The target is the DRBM domain of ribonuclease 3 from Carboxydothermus hydrogenoformans.

Target sequence: DEKTTLQELLQKEKNNVLRYEILLEEGPPHQKIFTAGVIINDKLIATGRGKSKKEAEQEAAKKALELLKN

Starting nanobody, numbered sequentially along the chain: QVQLVESGGGSVQAGGSLRLSCAASGYTSSIAVMGWFRQAPGKEREGVAALQLIAILTYYADSVKGRFTVSLDNAKNTVYLQMNSLKPEDTALYYCAARTKIRKVNVDEDVYDYWGQGTQVTVSA

The two are predicted to dock like this:
């Protein structure tokens, strides 16, 4: 679970505040596409898209983990 | 403390195009979303378009979809509103606005923190 992994990674550094935000919803009600953002210390770090808010948030967390690997 | 200055307004015949600019200065690194609003004489100010500056996410009011486009020049801290296929109904004072909070992209004027003075757009029949 990418969201859990990201939370654990950031907890190693005491000063990180992590939240998720749905930044955009597109499409008709039965075919909505969501864009979620990962926000760390009030900065937008990564985004992800999905057919549900949960899926979009997990994709955003995955992209954040990829950025933090380096 | 952010300052916004609009430019590019003017008069144009129906069917024409204009490009508005909004130059931001001051503490611009705090800006998350830039929005465009307009107010025609005798009407309430209404939202037109918005742009999330980091992820480049756009929102447009239904009345301008397909005709107006927002874009960003990061190097100049400037957002543009390209207005094509202009109609007399687009005549208004156009305002640029900025929001610092990272929330859903919208054109709800109550959540915008900084505002420009406006630039006039007049579209004649």

Every structure and effect on binding described here is computed, and none is measured in the lab.

## Design 1: Q52E+A55N+T58N+I102L

In the binder's CDR3, I102 packs against target I39, K43 and L44 and makes a backbone hydrogen bond to R19. In CDR2, Q52 grazes target L44, A55 grazes L44 and T47, and T58 grazes L24. Predicted binding is reduced, and the model finds no reliable pose. Leucine may fit the hydrophobic patch less well, or a charge beside L44 may be unwelcome, but the four edits cannot be separated.

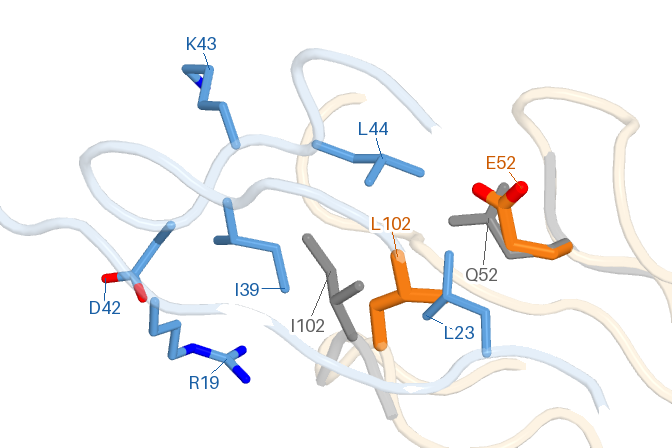
I102L and Q52E on the parent's pose near target I39, K43 and L44, with old side chains gray, new ones orange and target residues blue. Dashes in these pictures mark polar contacts in a single prediction; the text goes by what most predictions agree on, which may be fewer bonds.

## Design 2: T58S+I102H

Binder T58, at the edge of target L24, loses a methyl group, and I102 on the I39/K43/L44 patch becomes a polar ring. Predicted binding is essentially unchanged, so the starting nanobody remains the parent sequence. S58 still brushes L24, and H102 keeps the R19 backbone bond and the packing on I39 and L44, losing K43. Those surviving contacts may be the ones that matter.

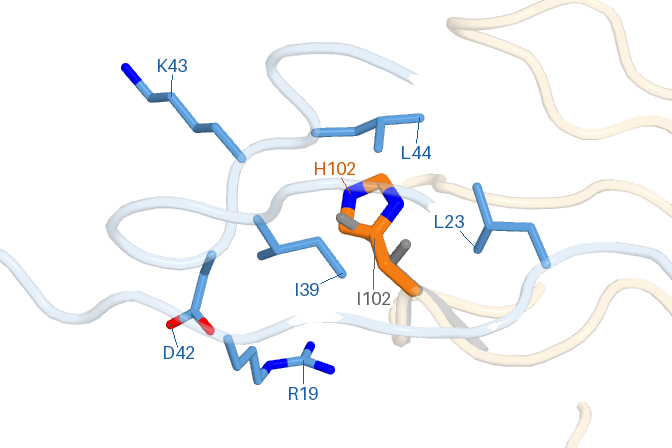
I102H among target R19, I39, K43 and L44.

## Design 3: M34V+I54T+I102V+K104R

Binder M34 in CDR1 has no lasting contact, I54 rests on target L44, I102 covers the I39 patch, and K104 forms a salt bridge with target E25. The model rates this design about level with the parent sequence, which stays. T54 and R104 reproduce the old contacts, and V102 gives up only K43. A neutral total can still hide gains and losses that cancel.

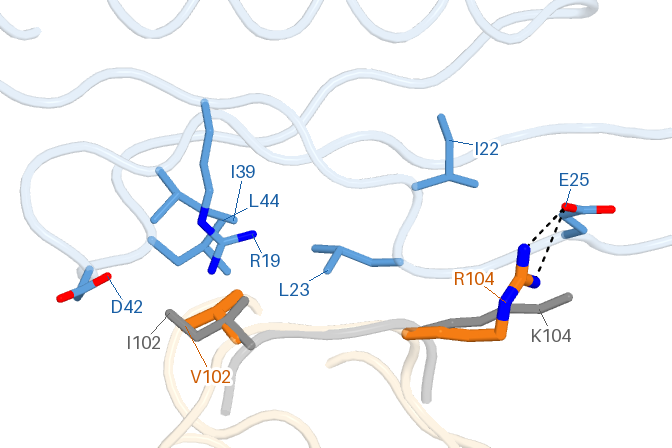
I102V and K104R with target R19, E25, I39 and L44.

## Design 4: I54V+K104P+E109A+D110E

Binder I54 contacts target L44 and K104 pairs with E25, while E109 and D110 in CDR3 have no steady partner. By the model, the result is less likely to bind, and it has no dependable pose. Proline is a plausible cause, since it cannot form the salt bridge and restricts the loop's backbone, though valine at 54 may contribute.

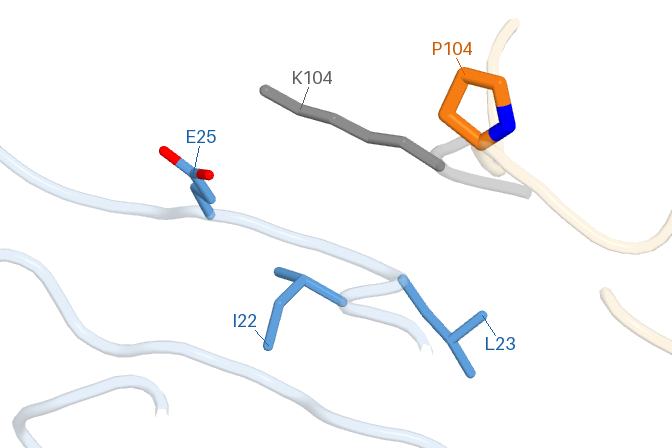
K104P beside target I22, L23 and E25.

## Design 5: I54V+V105Y

Binder I54 lies against target L44, and V105 shares a backbone-to-backbone hydrogen bond with L23 in a target strand. Predicted binding drops, with no convincing placement of the binder. Backbone pairing needs a close approach, which a bulky tyrosine could obstruct. However, I54V also appears in design 4, so it remains a suspect.

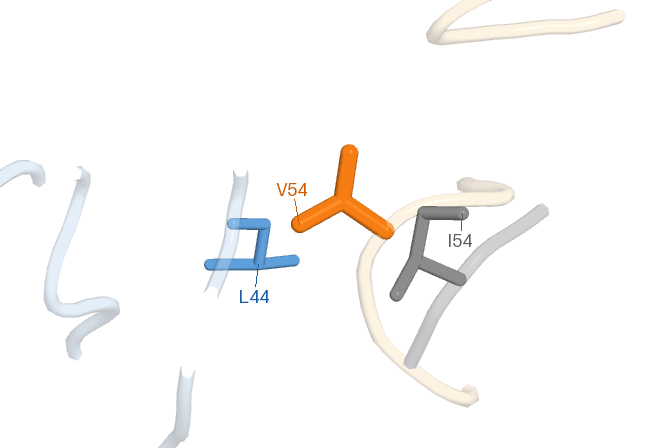
I54V next to target L44, overlaid on the parent's pose.

## Design 6: I54T+K104R

Two edits from design 3 return, at the binder residues that touch target L44 and E25. Predicted binding is improved, and this becomes the parent sequence. The partners stay the same, T54 against L44 and R104 bridging to E25, so contacts alone do not explain the gain. Arginine's broad guanidinium group may engage the carboxylate better, or threonine may suit a partly exposed site. The comparison suggests that M34V, I102V or both offset this benefit in design 3.

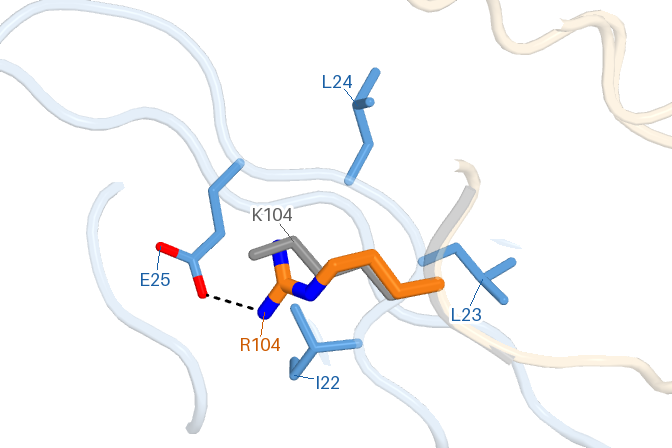
K104R with target I22, L23, L24 and E25.

## Design 7: Q52N+A55S+L57V+R103P

Binder Q52 and A55 skim target L44, and L57 packs against L23 and T35. Binder R103 forms a salt bridge with target E21 but also lies near the positive R19. Predicted binding is sharply reduced, and no trustworthy pose emerges. Proline could distort CDR3 and valine could fall short of L57's partners, but neither is tested alone.

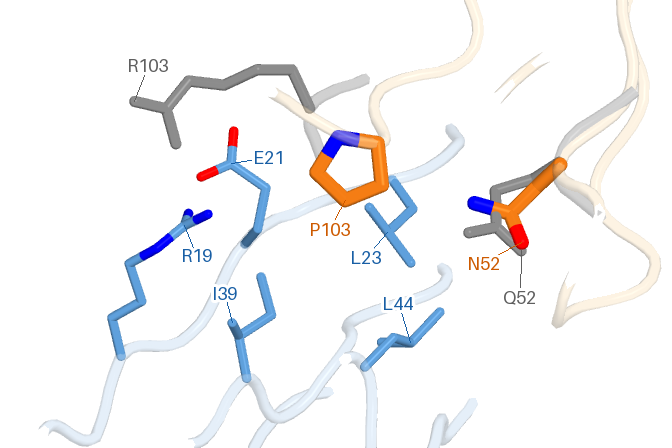
R103P and Q52N on the parent's pose, near target R19, E21 and L44.

## Design 8: K101R+I102V

Binder K101 has no steady contact, whereas I102 engages target R19, I39, K43 and L44. The model finds this design much less likely to bind and cannot place it with confidence. That is a large effect for such conservative edits. Valine may weaken the packing, but it is accommodated in design 3, so the cause is unclear.

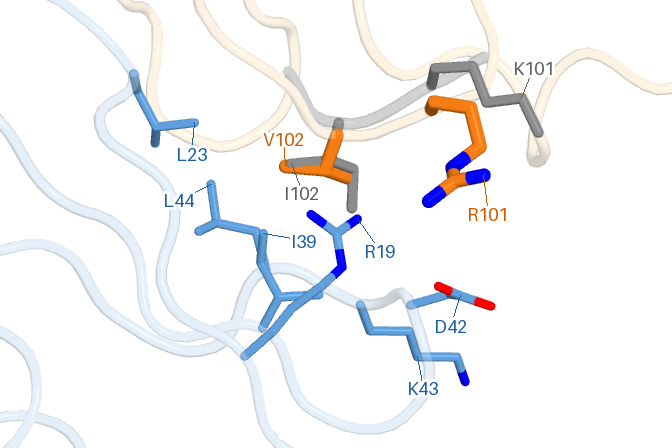
I102V and K101R near target R19, I39, K43 and L44.

## Design 9: T54V+V105E

Binder T54 sits on target L44, and V105 pairs with the backbone of L23. Predicted binding falls steeply, leaving no reliable complex to inspect. Glutamate would put a charge beside the target's leucines and near its acidic E25, which is probably unfavorable. Valine at 54 again accompanies a loss without being isolated.

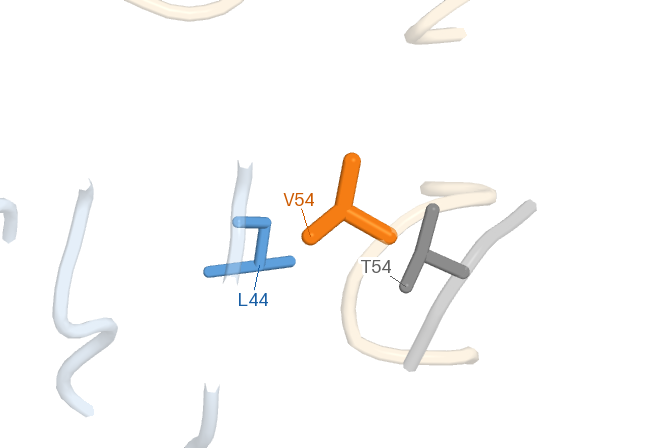
T54V beside target L44, overlaid on the parent's pose.

## Design 10: A55L+I102W

Both binder side chains grow: A55, lightly touching target L44 and T47, and I102, already seated on I39, K43 and L44. Predicted binding is greatly reduced, and the pose is unresolved. Crowding is a reasonable guess, because extra hydrophobic surface helps only where there is room for it.

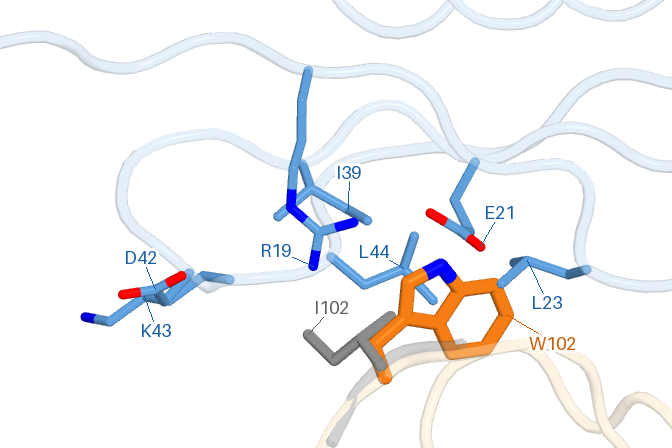
I102W on the parent's pose among target R19, I39, K43 and L44.

## Design 11: T58S+V105N

Binder T58 brushes target L24, and V105 holds the backbone of L23. By the model, this pair makes binding less likely. The binder moves to a different pose, where S58 hydrogen bonds to target E13 and N105 just reaches K69 and N70. Since T58S is tolerated in design 2, suspicion falls on asparagine, which is more polar than valine and less inclined to strand geometry.

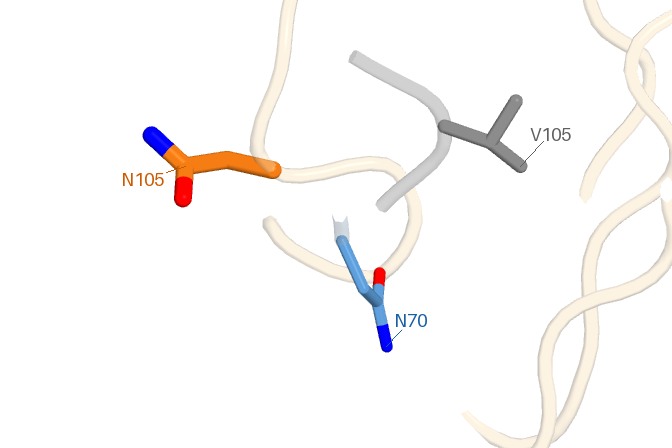
V105N near target N70, with the parent binder laid onto the new pose.

## Design 12: T54A+R104K

Binder T54, against target L44, shrinks to alanine, and R104, paired with E25, returns to lysine. There is a large loss of predicted binding, with no dependable pose. Lysine makes the salt bridge in the starting nanobody, which differs from this design only at 54. That suggests alanine is too small to support the L44 contact, although losing arginine may add to the cost.

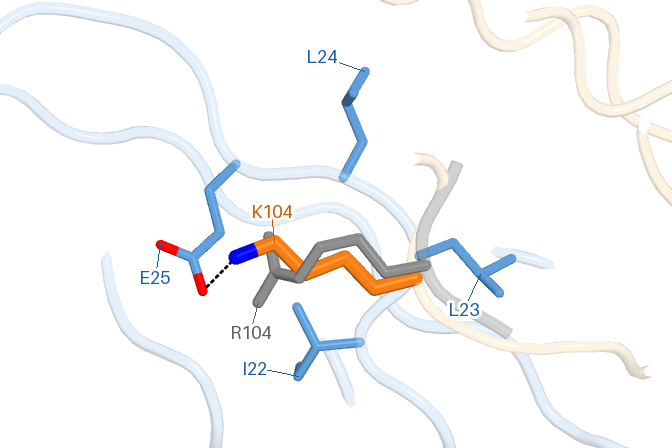
R104K with target I22, L23, L24 and E25.

## Design 13: T58E+R103G

Binder T58 grazes target L24, while R103 lies near both an opposite charge, target E21, and a like charge, R19. Predicted binding improves, and both edits enter the parent sequence. E58 still only grazes L24, and G103 makes slight contact with E21 and L23. The salt bridge thus appears dispensable. Relief of repulsion from R19 or a freer backbone may outweigh its loss, though E58 could share the credit.

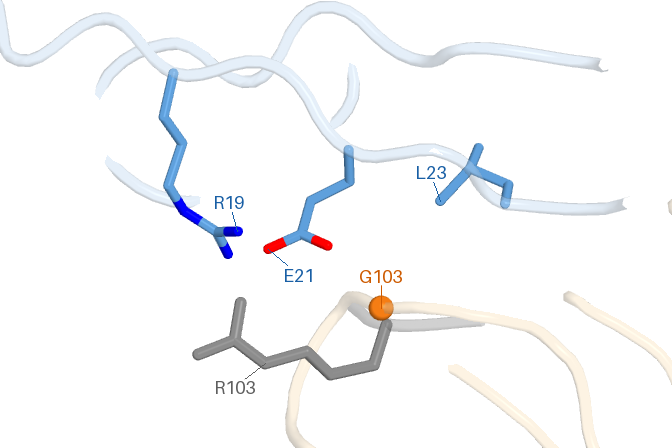
R103G beside target R19, E21 and L23.

## Design 14: E58Y+G103K

The same two binder positions change again, E58 at the rim of target L24 and G103 over E21 and L23. The design is far less likely to bind, by the model, and has no credible pose. Lysine would restore bulk and positive charge near target R19, consistent with the reading of design 13, but tyrosine's part is unknown.

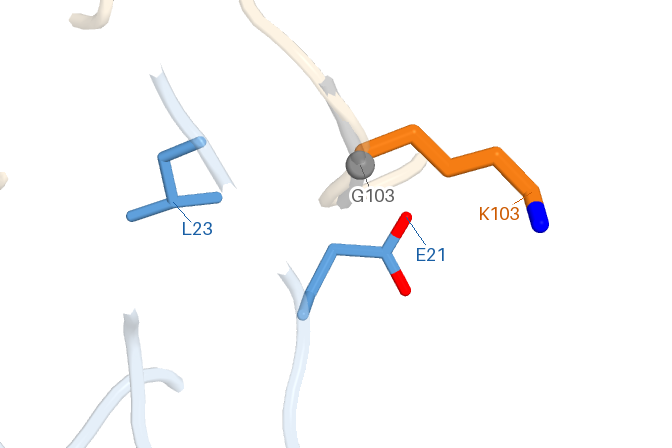
G103K next to target E21 and L23.

## Design 15: E58D+Y59G+G103M+R104Y

Binder E58 and G103 make only glancing contacts, whereas Y59 packs against target L24 and R104 bridges to E25. Predicted binding is strongly reduced, and the model settles on no clear pose. Removing an aromatic contact and a salt bridge while adding bulk at 103 offers several likely causes at once.

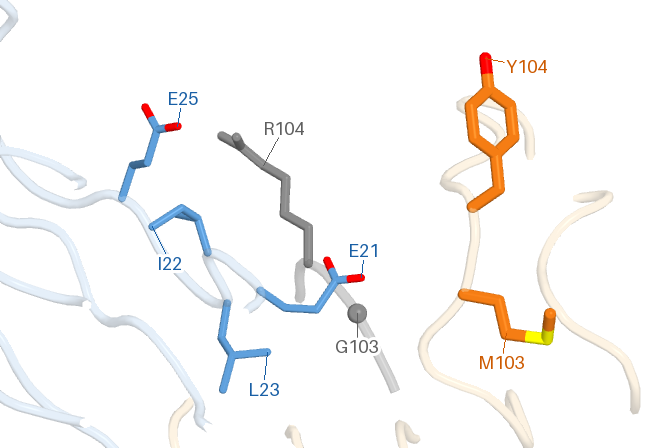
R104Y and G103M on the parent's pose, with target E21, L23 and E25.

## Design 16: K101R+I102V

The edits of design 8 now meet a parent sequence carrying E58 and G103. Binder K101 still lacks a partner, and I102 still covers target I39, K43 and L44. This time predicted binding is about unchanged, and the edits are not kept. R101 approaches the like-charged target R19, V102 loses K43, and binder T54 loses its packing on L44. The milder result shows that context matters, perhaps because R103 no longer adds positive charge nearby.

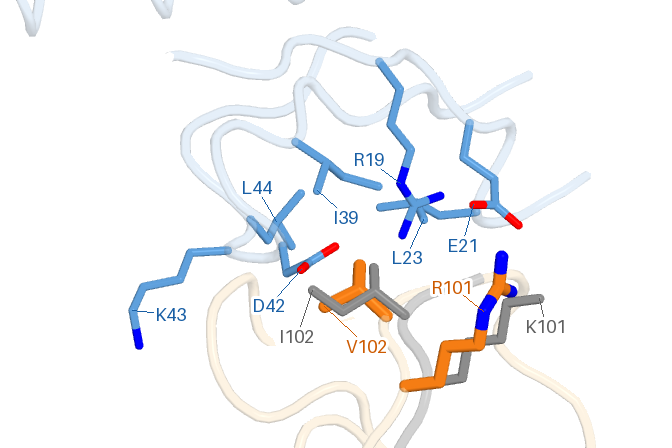
I102V and K101R with target R19, E21, I39 and L44.

## Design 17: V33T+K101R

Neither binder V33, in CDR1, nor K101 touches the target consistently. The model favors binding more with these edits, so they join the parent sequence. The contacts do not explain why: T33 has no steady partner, and R101 sits near target R19, nominally a repulsion. An indirect effect on loop shape is possible.

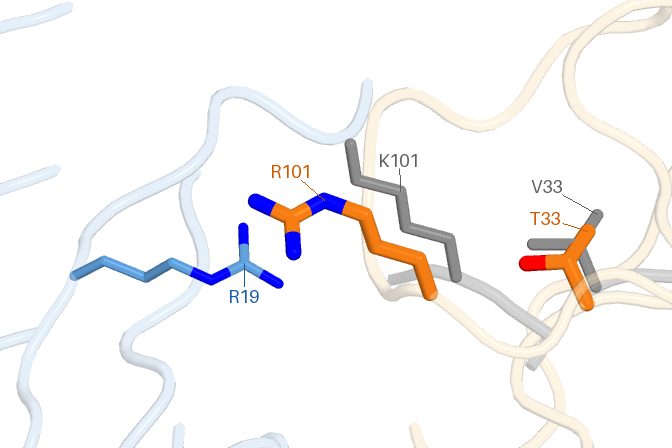
K101R and V33T shown with target R19.

## Design 18: I56L+R101Y+I102V+E109Q

Binder I56 and E109 have no lasting contacts, R101 is close to target R19, and I102 occupies the I39/K43/L44 patch. Predicted binding is improved, and all four edits carry forward. Y101 packs against target R19 and hydrogen bonds to both R19 and E21. V102 keeps the backbone bond and the I39 and L44 contacts, while L56 and Q109 gain none. Tyrosine is the likeliest contributor, though not isolated, as it replaces a repulsive charge with a ring and a hydroxyl that suit this charged pair.

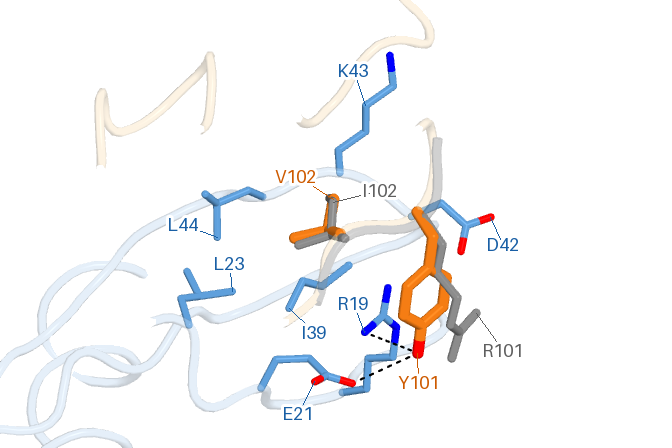
I102V and R101Y among target R19, E21, I39 and L44.

## Design 19: L57Y+G103V

Binder L57 nestles against target L23, L24 and T35, and G103 skims E21 and L23. Predicted binding is much reduced, with no reliable pose, so the parent sequence stands. Tyrosine may be too large for leucine's site, and branched valine may not allow the backbone shape that glycine adopts.

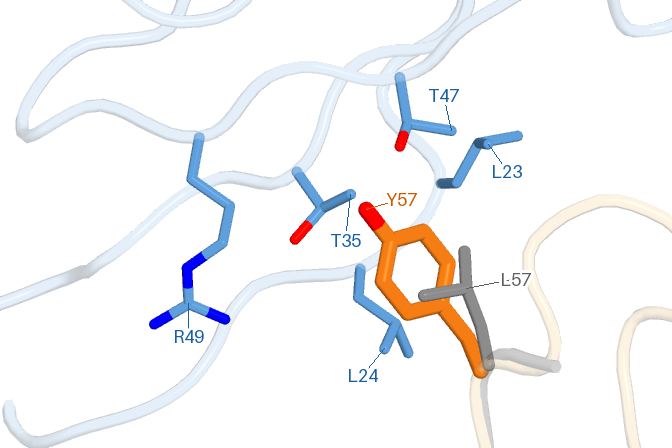
L57Y on the parent's pose, near target L23, L24 and T35.

## What the predictions favor

The best overall is design 18: QVQLVESGGGSVQAGGSLRLSCAASGYTSSIATMGWFRQAPGKEREGVAALQLTALLEYYADSVKGRFTVSLDNAKNTVYLQMNSLKPEDTALYYCAARTYVGRVNVDQDVYDYWGQGTQVTVSA

It carries V33T+I54T+I56L+T58E+K101Y+I102V+R103G+K104R+E109Q. Its predicted binding is far better than the starting nanobody's, and its interface is modelled with confidence.

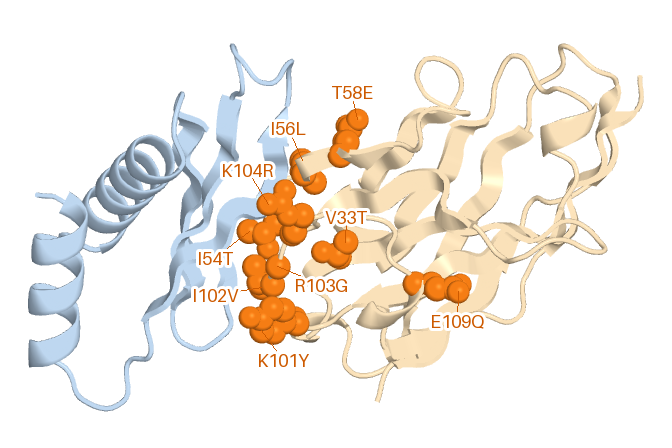
The final complex, with the target pale blue, the binder pale orange and side chains that differ from the start as orange spheres.

The predictions favor a CDR3 that holds the target's strands through backbone hydrogen bonds, from binder V102 to target R19 and from V105 to L23. Compact hydrophobic side chains suit both positions, with 102 covering target I39 and L44, and 105 covering L23 and L24. Alongside them, the model prefers tyrosine at 101 for target R19 and E21, glycine at 103, and a positive residue at 104, arginine here, for target E25. In CDR2, it favors leucine at 57 against target L23, L24 and T35, with Q52 and T54 resting on L44.

The changes to avoid are inferred mostly from combined edits. They are proline at binder 103 or 104, new bulk at 55, 57, 102 or 103, alanine or valine at 54, polar or large residues at 105, and loss of the charge at 104. Near target R19, a neutral residue that can both pack and hydrogen bond appears preferable to another positive charge.